# Sequence changes in a minibinder against a GNAT family N-acetyltransferase

The target was a GNAT family N-acetyltransferase from Enterobacterales.

Target sequence: MNTFSVRRISRCELDEFRSVRLEALRLHPNAFGASYEDWCQKPTEFFAERIDTDNVFGGFDSENKLQGIIGISCSTTPKLRHVATIWGMYVRAEMRGTGLAKLLMKAALEAANSVSTVKLSVATTNYPAQALYRSFGFREWAIDVAALYVDGVFYDELLMRLDLKADECSKKPLFDGNLL

Starting binder: MTEEDLDFENFTPEMEEAFEEFLEKYEDKMDLFIKSFDTGKDTPEFKKEYNKMSDLDKALLKYLYENIMIDGV

A model of the two together, with the target as the first chain:
């Protein structure tokens, strides 16, 4: 049985995070807006700031090796604080079909339980990721045509959202109002 | 398109259309088929819905589940 420990990444795992994030960008340039060529030149503090300011979750195998990551961020801008954005979902190829991506999604969404909406973008041709997001209740709301330009080719992205307020009554019935 | 036409090493426009149709067709059951797969695949509900699927849809579902690995910004 595959057993994973999913937890927020801290500075203790910084070098592993950098390695896995750069692996994702190098192997899958069509899947990420961030580029390997830019990120591989960033200093360690750049990566440290990402794990300090965002909720970045890691999936660790039974040997405590980092095998997948997901990021979720929320704007500090008052008009946008009701929206969180998922970024950087990556599971290493040897972990396909293990359910690790599902566990990472659960952790990210639990961390964002106070926002009204979670948004993400995904390549229109990445059907496995789209299926995962739909299974969590994400729905398409737009197509971002020519969203990425990689090696002379344009790639469209599907813009998806999950509205958490629809379940507010079932999760948080009338309460004193101090936890929203 | 049939199950026999699938070549996951060389996606065709026909295969892309089949996946898009699959995702639309099963939109309301994606929780059952994808999110709950590991915990619910032996349940009567899963078996009932899965057994209604064509061989093509079963092959598409298998591919989707086994290849969830990447998405980014």
């Amino acid at each position: 049985m595959n057993t994973f420990s999913v937890r927020r990444i801290s500075r203790c795992e910084l070098d592993e995070f950098r390695s896995v994030r750069l692996e994702a960008l190098r192997l899958h340039p069509n899947a990420f807006g961030a580029s390997y060529e830019d990120w591989c030149q960033k200093p360690t503090e750049f990566f440290a700031e990402r794990i300090d300011t965002d909720n970045v979750f890691g999936g660790f195998d039974s040997e405590n090796k980092l095998q997948g990551i997901i990021g979720i961020s929320c704007s500090t801008t008052p008009k946008l604080r009701h929206v969180a954005t998922i970024w950087g979902m990556y599971v290493r190829a040897e972990m396909r079909g293990t359910g690790l991506a599902k566990l990472l999604m659960k952790a990210a969404l639990e961390a964002a339980n106070s926002v009204s909406t979670v948004k993400l973008s995904v390549a229109t041709t990445n059907y496995p990721a789209q299926a995962l997001y739909r299974s969590f209740g994400f729905r398409e709301w737009a197509i971002d045509v020519a969203a990425l330009y990689v090696d002379g080719v344009f790639y469209d992205e599907l813009l998806m959202r999950l509205d958490l307020k629809a379940d507010e009554c079932s999760k948080k019935p009338l309460f004193d109002g101090n936890l929203l | 398109m049939t199950e026999e036409d699938l070549d996951f090493e060389n996606f065709t426009p026909e295969m892309e259309e089949a996946f898009e149709e699959f995702l639309e067709k099963y939109e309301d059951k994606m929780d059952l088929f994808i999110k709950s797969f590991d915990t619910g695949k032996d349940t009567p509900e899963f078996k009932k819905e899965y057994n209604k699927m064509s061989d093509l849809d079963k092959a598409l579902l298998k591919y989707l589940y086994e290849n969830i690995m990447i998405d980014g910004v």

All structures and effects came from comparing computed predictions, and none was measured.

## Mutant 1

Tyr63→His replaced a helix 4 ring that rested on the target's Pro128. The binder with this change was predicted to underperform the running best, still the starting design. Histidine only grazed Pro128, suggesting that the smaller, more polar ring covered the proline less well.

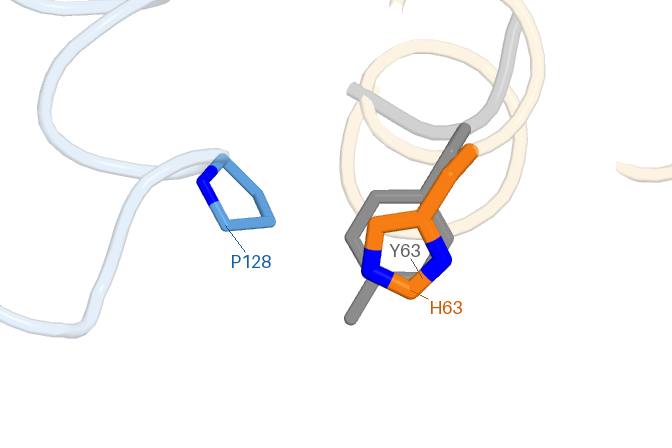
Tyr63→His beside Pro128, with the old side chain gray, the new one orange and target residues blue. Each close-up shows one of several predicted models, with close polar atoms joined by dashes; the description keeps to bonds found in a majority of the models.

## Mutant 2

This mutant combined Leu23→Phe, Met69→Gly and Gly72→Ser. On the target, Leu23 had touched Gln130, Ala131 and Arg134; Met69 had contacted Val91, Ala93 and Arg96; and Gly72 had made a backbone hydrogen bond with Ala31. The predicted outcome was an improvement, and this became the running best.

Phe23 kept leucine's contacts and also reached Tyr127, which the binder's Glu20 released. Gly69 retained only a backbone hydrogen bond with Val91, and Ser72 bonded to Gly88 instead of Ala31. The binder's Tyr65 and Val73 gained hydrogen bonds to the backbones of the target's Gly97 and Ser121. The broader ring or the rearranged tail may have helped, but neither was tested alone.

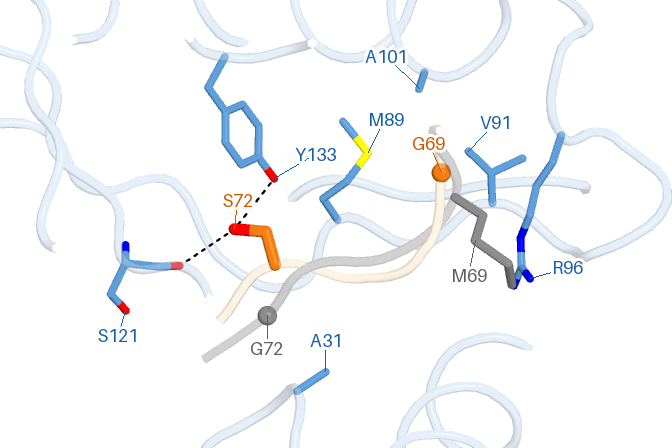
Gly72→Ser and Met69→Gly near the target's Ala31, Met89, Val91 and Arg96.

## Mutant 3

Phe19→Leu and Phe23→Val removed rings lying against the target's Tyr127, while Ile70→Leu altered a residue touching its His28 and Arg96. Binding was expected to fall far below the running best. No reliable complex emerged, though lost aromatic packing was a plausible contributor.

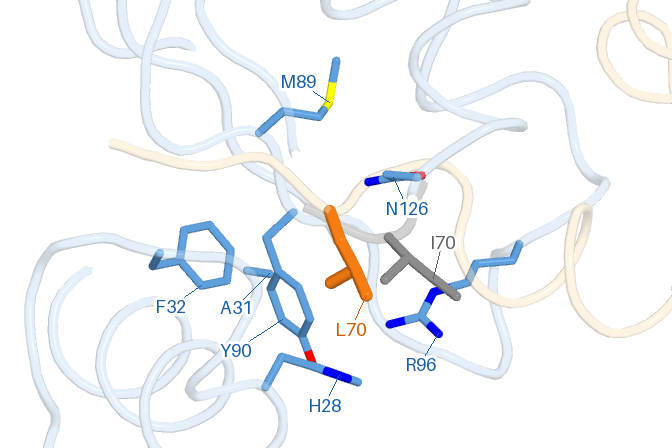
Ile70→Leu among the target's His28, Phe32, Arg96 and Asn126.

## Mutant 4

The changes were Phe23→Gln, Asp38→Asn and Ile68→His. Phe23 had covered the target helix from Tyr127 to Arg134, Asp38 had paired with the target's Lys102, and Ile68 had sat against its Pro128 and Leu132. This binder was predicted to underperform the running best badly, and its placement was uncertain. Losing a charge pair while making hydrophobic contacts polar could have been responsible.

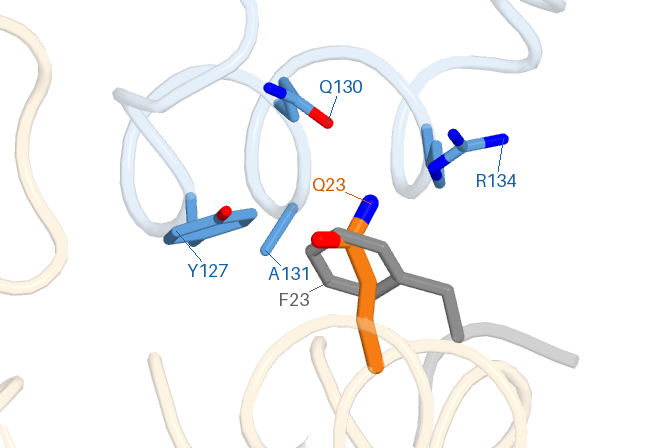
Phe23→Gln beside the target's Tyr127, Gln130, Ala131 and Arg134.

## Mutant 5

Phe19→Trp, Glu27→Gln, Leu64→Tyr and Gly69→Gln came together. On the target, Phe19 had touched Tyr127, Glu27 had paired with Arg139, Leu64 had nestled among Tyr127, Pro128 and Ala131, and Gly69 had bonded to Val91. The modelled outcome was a large loss. Without a dependable structure, crowding by the larger rings remained a guess.

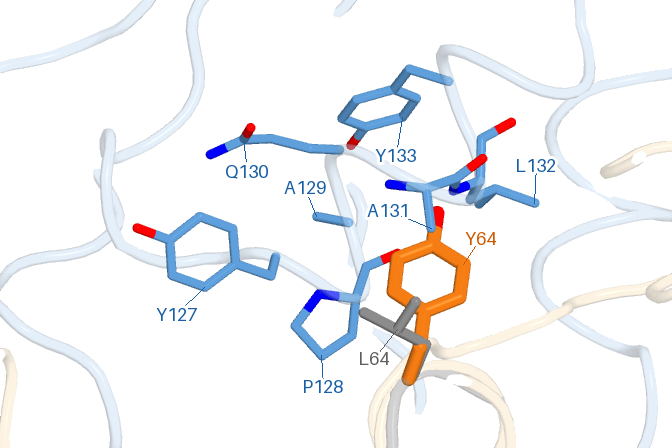
Leu64→Tyr, laid onto the earlier design's pose, near the target's Tyr127, Pro128 and Ala131.

## Mutant 6

This mutant carried Phe19→Leu, Met30→Lys, Lys35→Glu and Ile68→Tyr. The old residues had met the target at Tyr127 (Phe19), Ala131, Arg134 and Ser135 (Met30), Lys102 and Phe136 (Lys35), and Pro128 and Leu132 (Ile68). Binding was expected to drop sharply relative to the running best. The complex was poorly defined, although Lys30 would presumably have faced repulsion from Arg134.

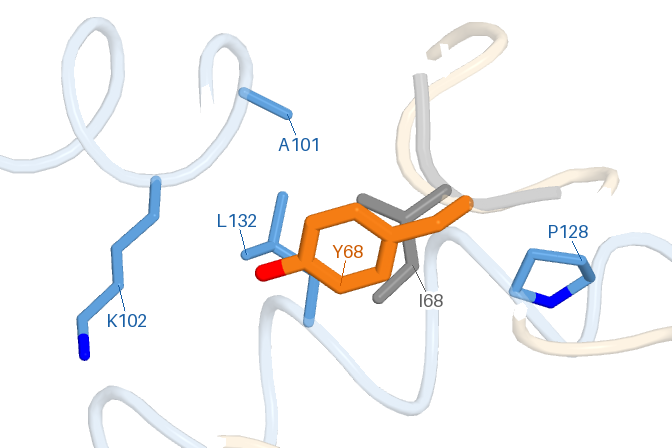
Ile68→Tyr near the target's Ala101, Lys102, Pro128 and Leu132.

## Mutant 7

Met30→Tyr, Asp38→Ser and Val73→Leu altered, respectively, packing around the target's Ala131, the salt bridge to its Lys102 and the terminal contact with its Ser121. The resulting binder fell far short of the running best in the prediction. No trustworthy arrangement was found. Serine could not have kept the salt bridge, but its share of the loss was unknown.

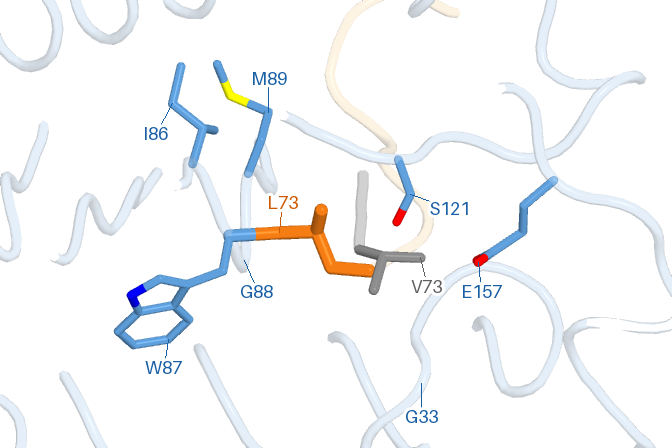
Val73→Leu near the target's Trp87, Gly88, Ser121 and Glu157.

## Mutant 8

Phe11→His changed a loop residue that leaned on the target's Tyr127. Predicted engagement was essentially unchanged, and the running best stayed. His11 touched the target's Thr125 instead, and the binder's Glu16 lost contact with Tyr127. Phenylalanine appeared dispensable here.

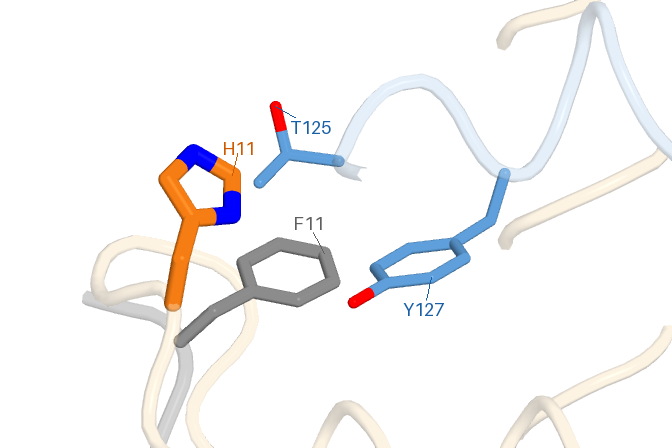
Phe11→His beside the target's Thr125 and Tyr127.

## Mutant 9

Phe23→Gln was combined with Ser72→Gln and Val73→Lys. Phe23 had spanned the target's Tyr127 to Arg134, while Ser72 and Val73 had bonded to the backbones of its Gly88 and Ser121. Binding was expected to decrease steeply from the running best.

Gln23 touched only Arg134. Gln72 hydrogen-bonded to the target's Tyr133 and Lys73 formed a salt bridge with its Glu157, but both earlier backbone bonds disappeared. The new side-chain contacts apparently could not offset the lost packing and backbone pairing.

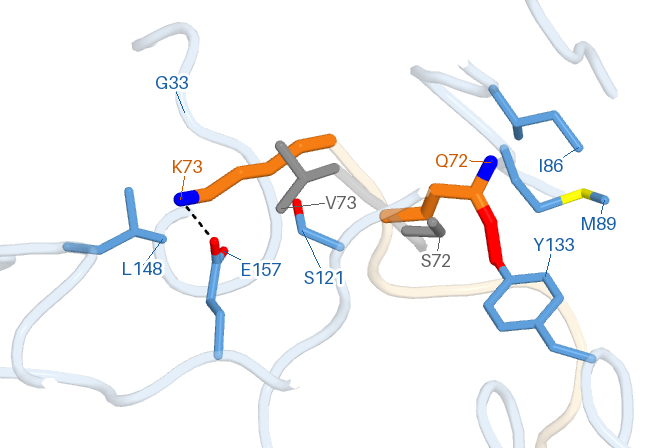
Val73→Lys and Ser72→Gln near the target's Ile86, Met89, Tyr133 and Glu157.

## Mutant 10

Glu16→His changed a helix 1 residue lying against the target's Tyr127. The binder with this change was predicted to outbind the running best, and replaced it. His16 packed against Tyr127, hydrogen-bonded to it and reached the target's Thr125, although the binder's Val73 let go of the target's Ser121. A ring able to both pack and hydrogen-bond probably suited this partly polar patch.

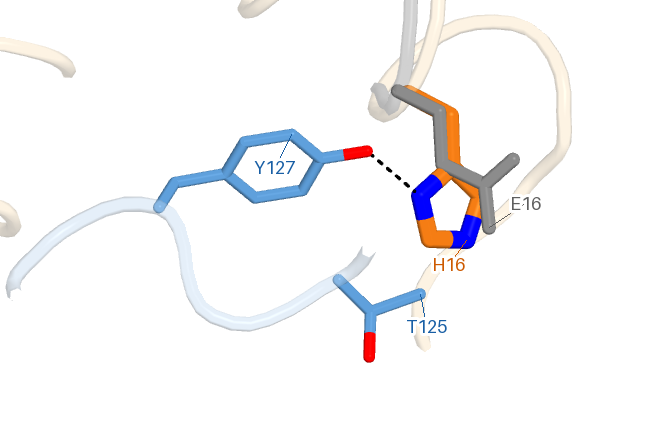
Glu16→His beside the target's Thr125 and Tyr127.

## Mutant 11

The changes were Phe23→Tyr, Ile34→Asp, Ile68→Asn and Ser72→Leu. On the target, Phe23 had covered Tyr127 and nearby helix residues, Ile34 had touched Ala131, Leu132 and Ser135, Ile68 had met Pro128 and Leu132, and Ser72 had rested on Ala31. The computed outcome was a heavy loss, with no convincing bound structure. Polar groups may have been poor partners for Leu132.

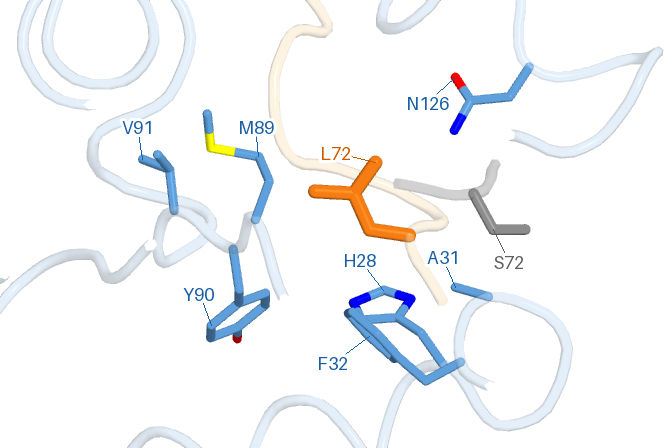
Ser72→Leu, laid onto the earlier design's pose, near the target's His28, Ala31 and Phe32.

## Mutant 12

This mutant joined Asp38→Ser, Tyr63→Asn, Asn67→Asp and Asp71→Ile. Asp38 had paired with the target's Lys102, Tyr63 and Asn67 had touched its Pro128, and Asp71 had hydrogen-bonded to its Tyr133. Binding was expected to sink well below the running best. The binder could not be placed reliably, though shrinking Tyr63 had already been unfavorable in mutant 1.

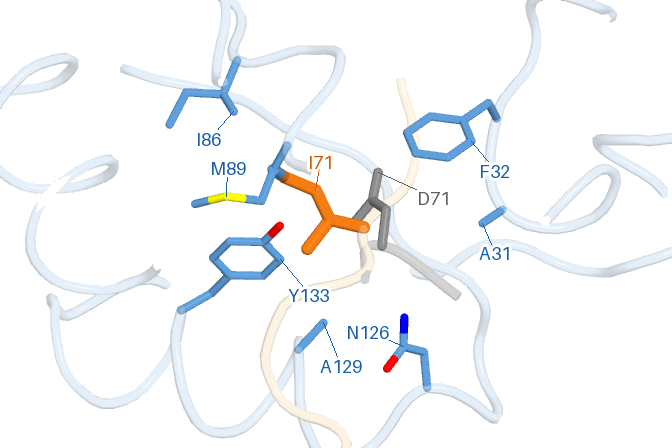
Asp71→Ile near the target's Met89, Asn126 and Tyr133.

## Mutant 13

Phe11→Met and Leu64→Phe altered residues touching the target's Tyr127. Alongside them, Glu27→Asp shortened the partner of its Arg139, and Asp71→Lys reversed the charge bonded to its Tyr133. This binder was predicted to trail the running best by a wide margin. The geometry was too uncertain to show why.

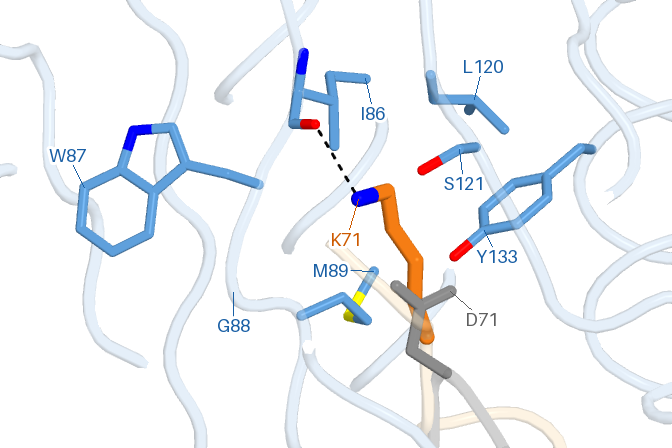
Asp71→Lys near the target's Ile86, Met89, Ser121 and Tyr133.

## Mutant 14

Phe23→Pro, Glu27→Arg, Ile34→Glu and Ile68→Glu were made together. Phe23 had packed along the target helix, Glu27 had paired with the target's Arg139, and both isoleucines had touched its Leu132. The predicted outcome was a severe loss, leaving no credible complex. Proline may have disturbed helix 1, Arg27 may have repelled Arg139, and the glutamates likely suited the hydrophobic patch poorly.

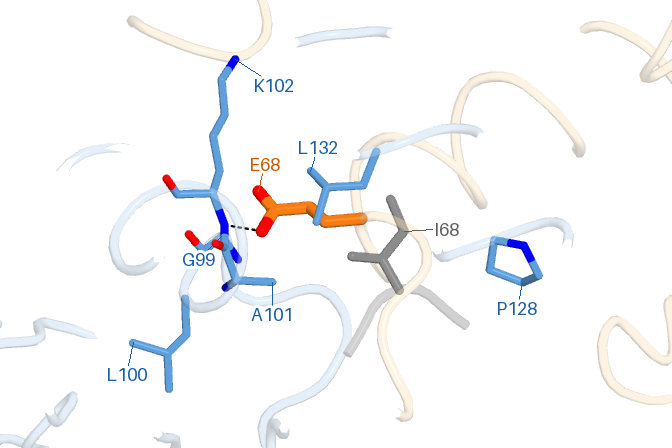
Ile68→Glu near the target's Lys102, Pro128 and Leu132.

## Mutant 15

Ile34→Phe enlarged a helix 2 residue set against the target's Ala131, Leu132 and Ser135. Binding was expected to decrease relative to the running best. Phe34 no longer touched Leu132, and the binder's Lys35 lost the target's Lys102 and Phe136. The ring may have been too bulky for helix 2 to sit closely.

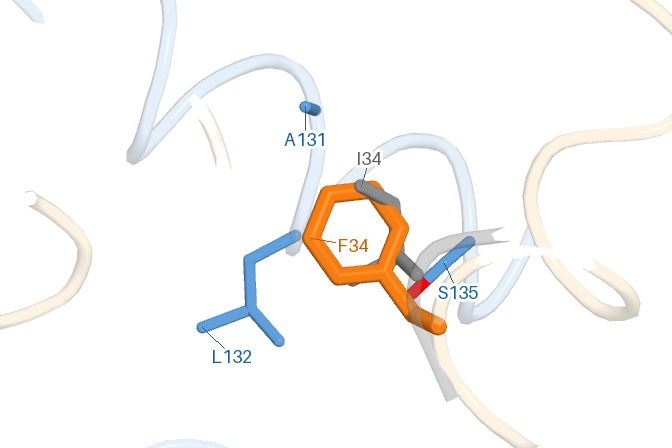
Ile34→Phe beside the target's Ala131, Leu132 and Ser135.

## Mutant 16

This mutant combined Phe11→Leu, Lys35→Asp, Glu66→Lys and Asp71→Gly. On the target, Phe11 had touched Tyr127, Lys35 had contacted Lys102, Ser135 and Phe136, Glu66 had only brushed Arg96 and Gly97, and Asp71 had bonded to Tyr133. It was predicted to outbind the running best and was carried forward.

Leu11 still touched Tyr127, and Lys66 remained peripheral. Asp35 formed a salt bridge with Lys102, and Gly71 paired with the target's Met89 backbone. The binder's Ser72 gained hydrogen bonds to the target's Gly88 and Tyr133, and Asp28 gained a salt bridge to its Arg139. Better charge matching and tail pairing were likely contributors, though no change was isolated.

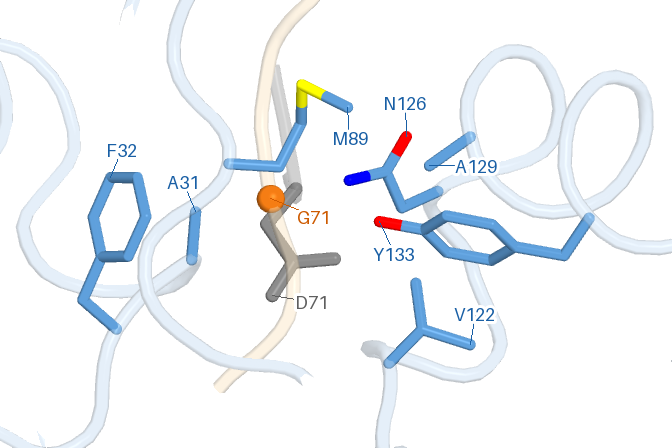
Asp71→Gly near the target's Met89, Val122 and Tyr133.

## Mutant 17

Ser72→Gly trimmed a residue contacting the target's Gly88 and Tyr133. Predicted engagement was about the same, so the running best was kept. Gly72 retained the Gly88 backbone bond but lost Tyr133, while the binder's Val73 switched its backbone bond from the target's Ser121 to Ala31. The serine side chain seemed to add little.

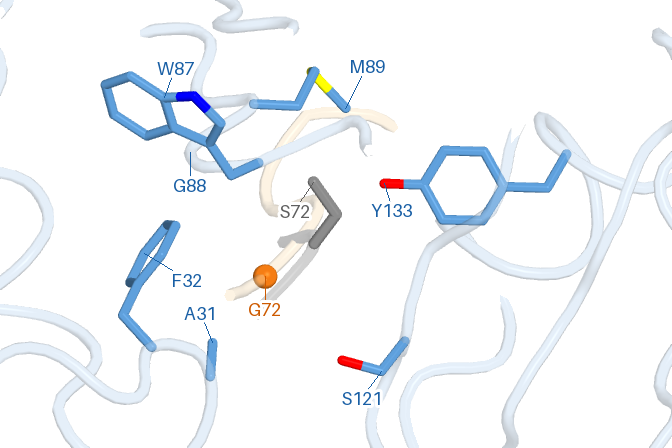
Ser72→Gly near the target's Ala31, Gly88 and Tyr133.

## What the predictions favor

The overall best was mutant 16, which included the changes from mutants 2 and 10. It had a confidently modelled interface and was predicted to bind far better than the starting design.

Final binder: MTEEDLDFENLTPEMHEAFEEFFEKYEDKMDLFIDSFDTGKDTPEFKKEYNKMSDLDKALLKYLYKNIGIGSV

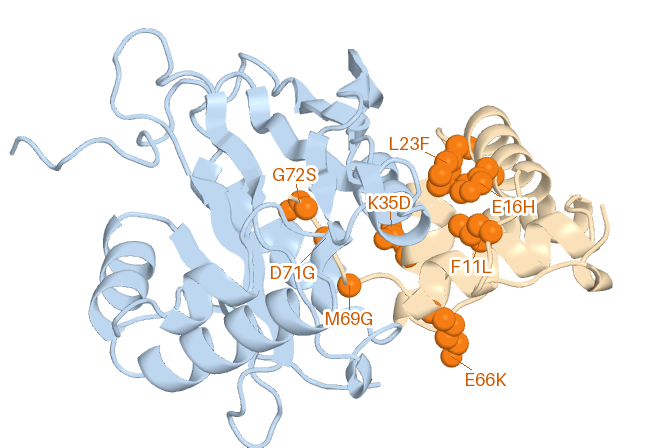
The final complex, with the target pale blue, the binder pale orange and side chains differing from the start as orange spheres.

The predictions favored close packing along the target's Tyr127–Ser135 helix. The binder's Phe19, Phe23 and Leu64 surrounded Tyr127, Met30 covered Ala131, and Tyr63 and Ile68 covered Pro128. Single changes supported histidine over glutamate at binder position 16, tyrosine over histidine at 63, and isoleucine over phenylalanine at 34. Position 11 was more tolerant.

They also favored acids facing the target's basic residues, with Glu27 and Asp28 at Arg139, and Asp35 and Asp38 at Lys102. In the binder's tail, small residues at 69, 71 and 72 accompanied backbone pairing with the target's Val91, Met89 and Gly88.

The predictions argued against polar or charged replacements at binder positions 23, 30, 34 and 68, added bulk at 64 or in the tail, and removal of the acids at 27 and 38. These cautions came from combined changes, so each remained tentative.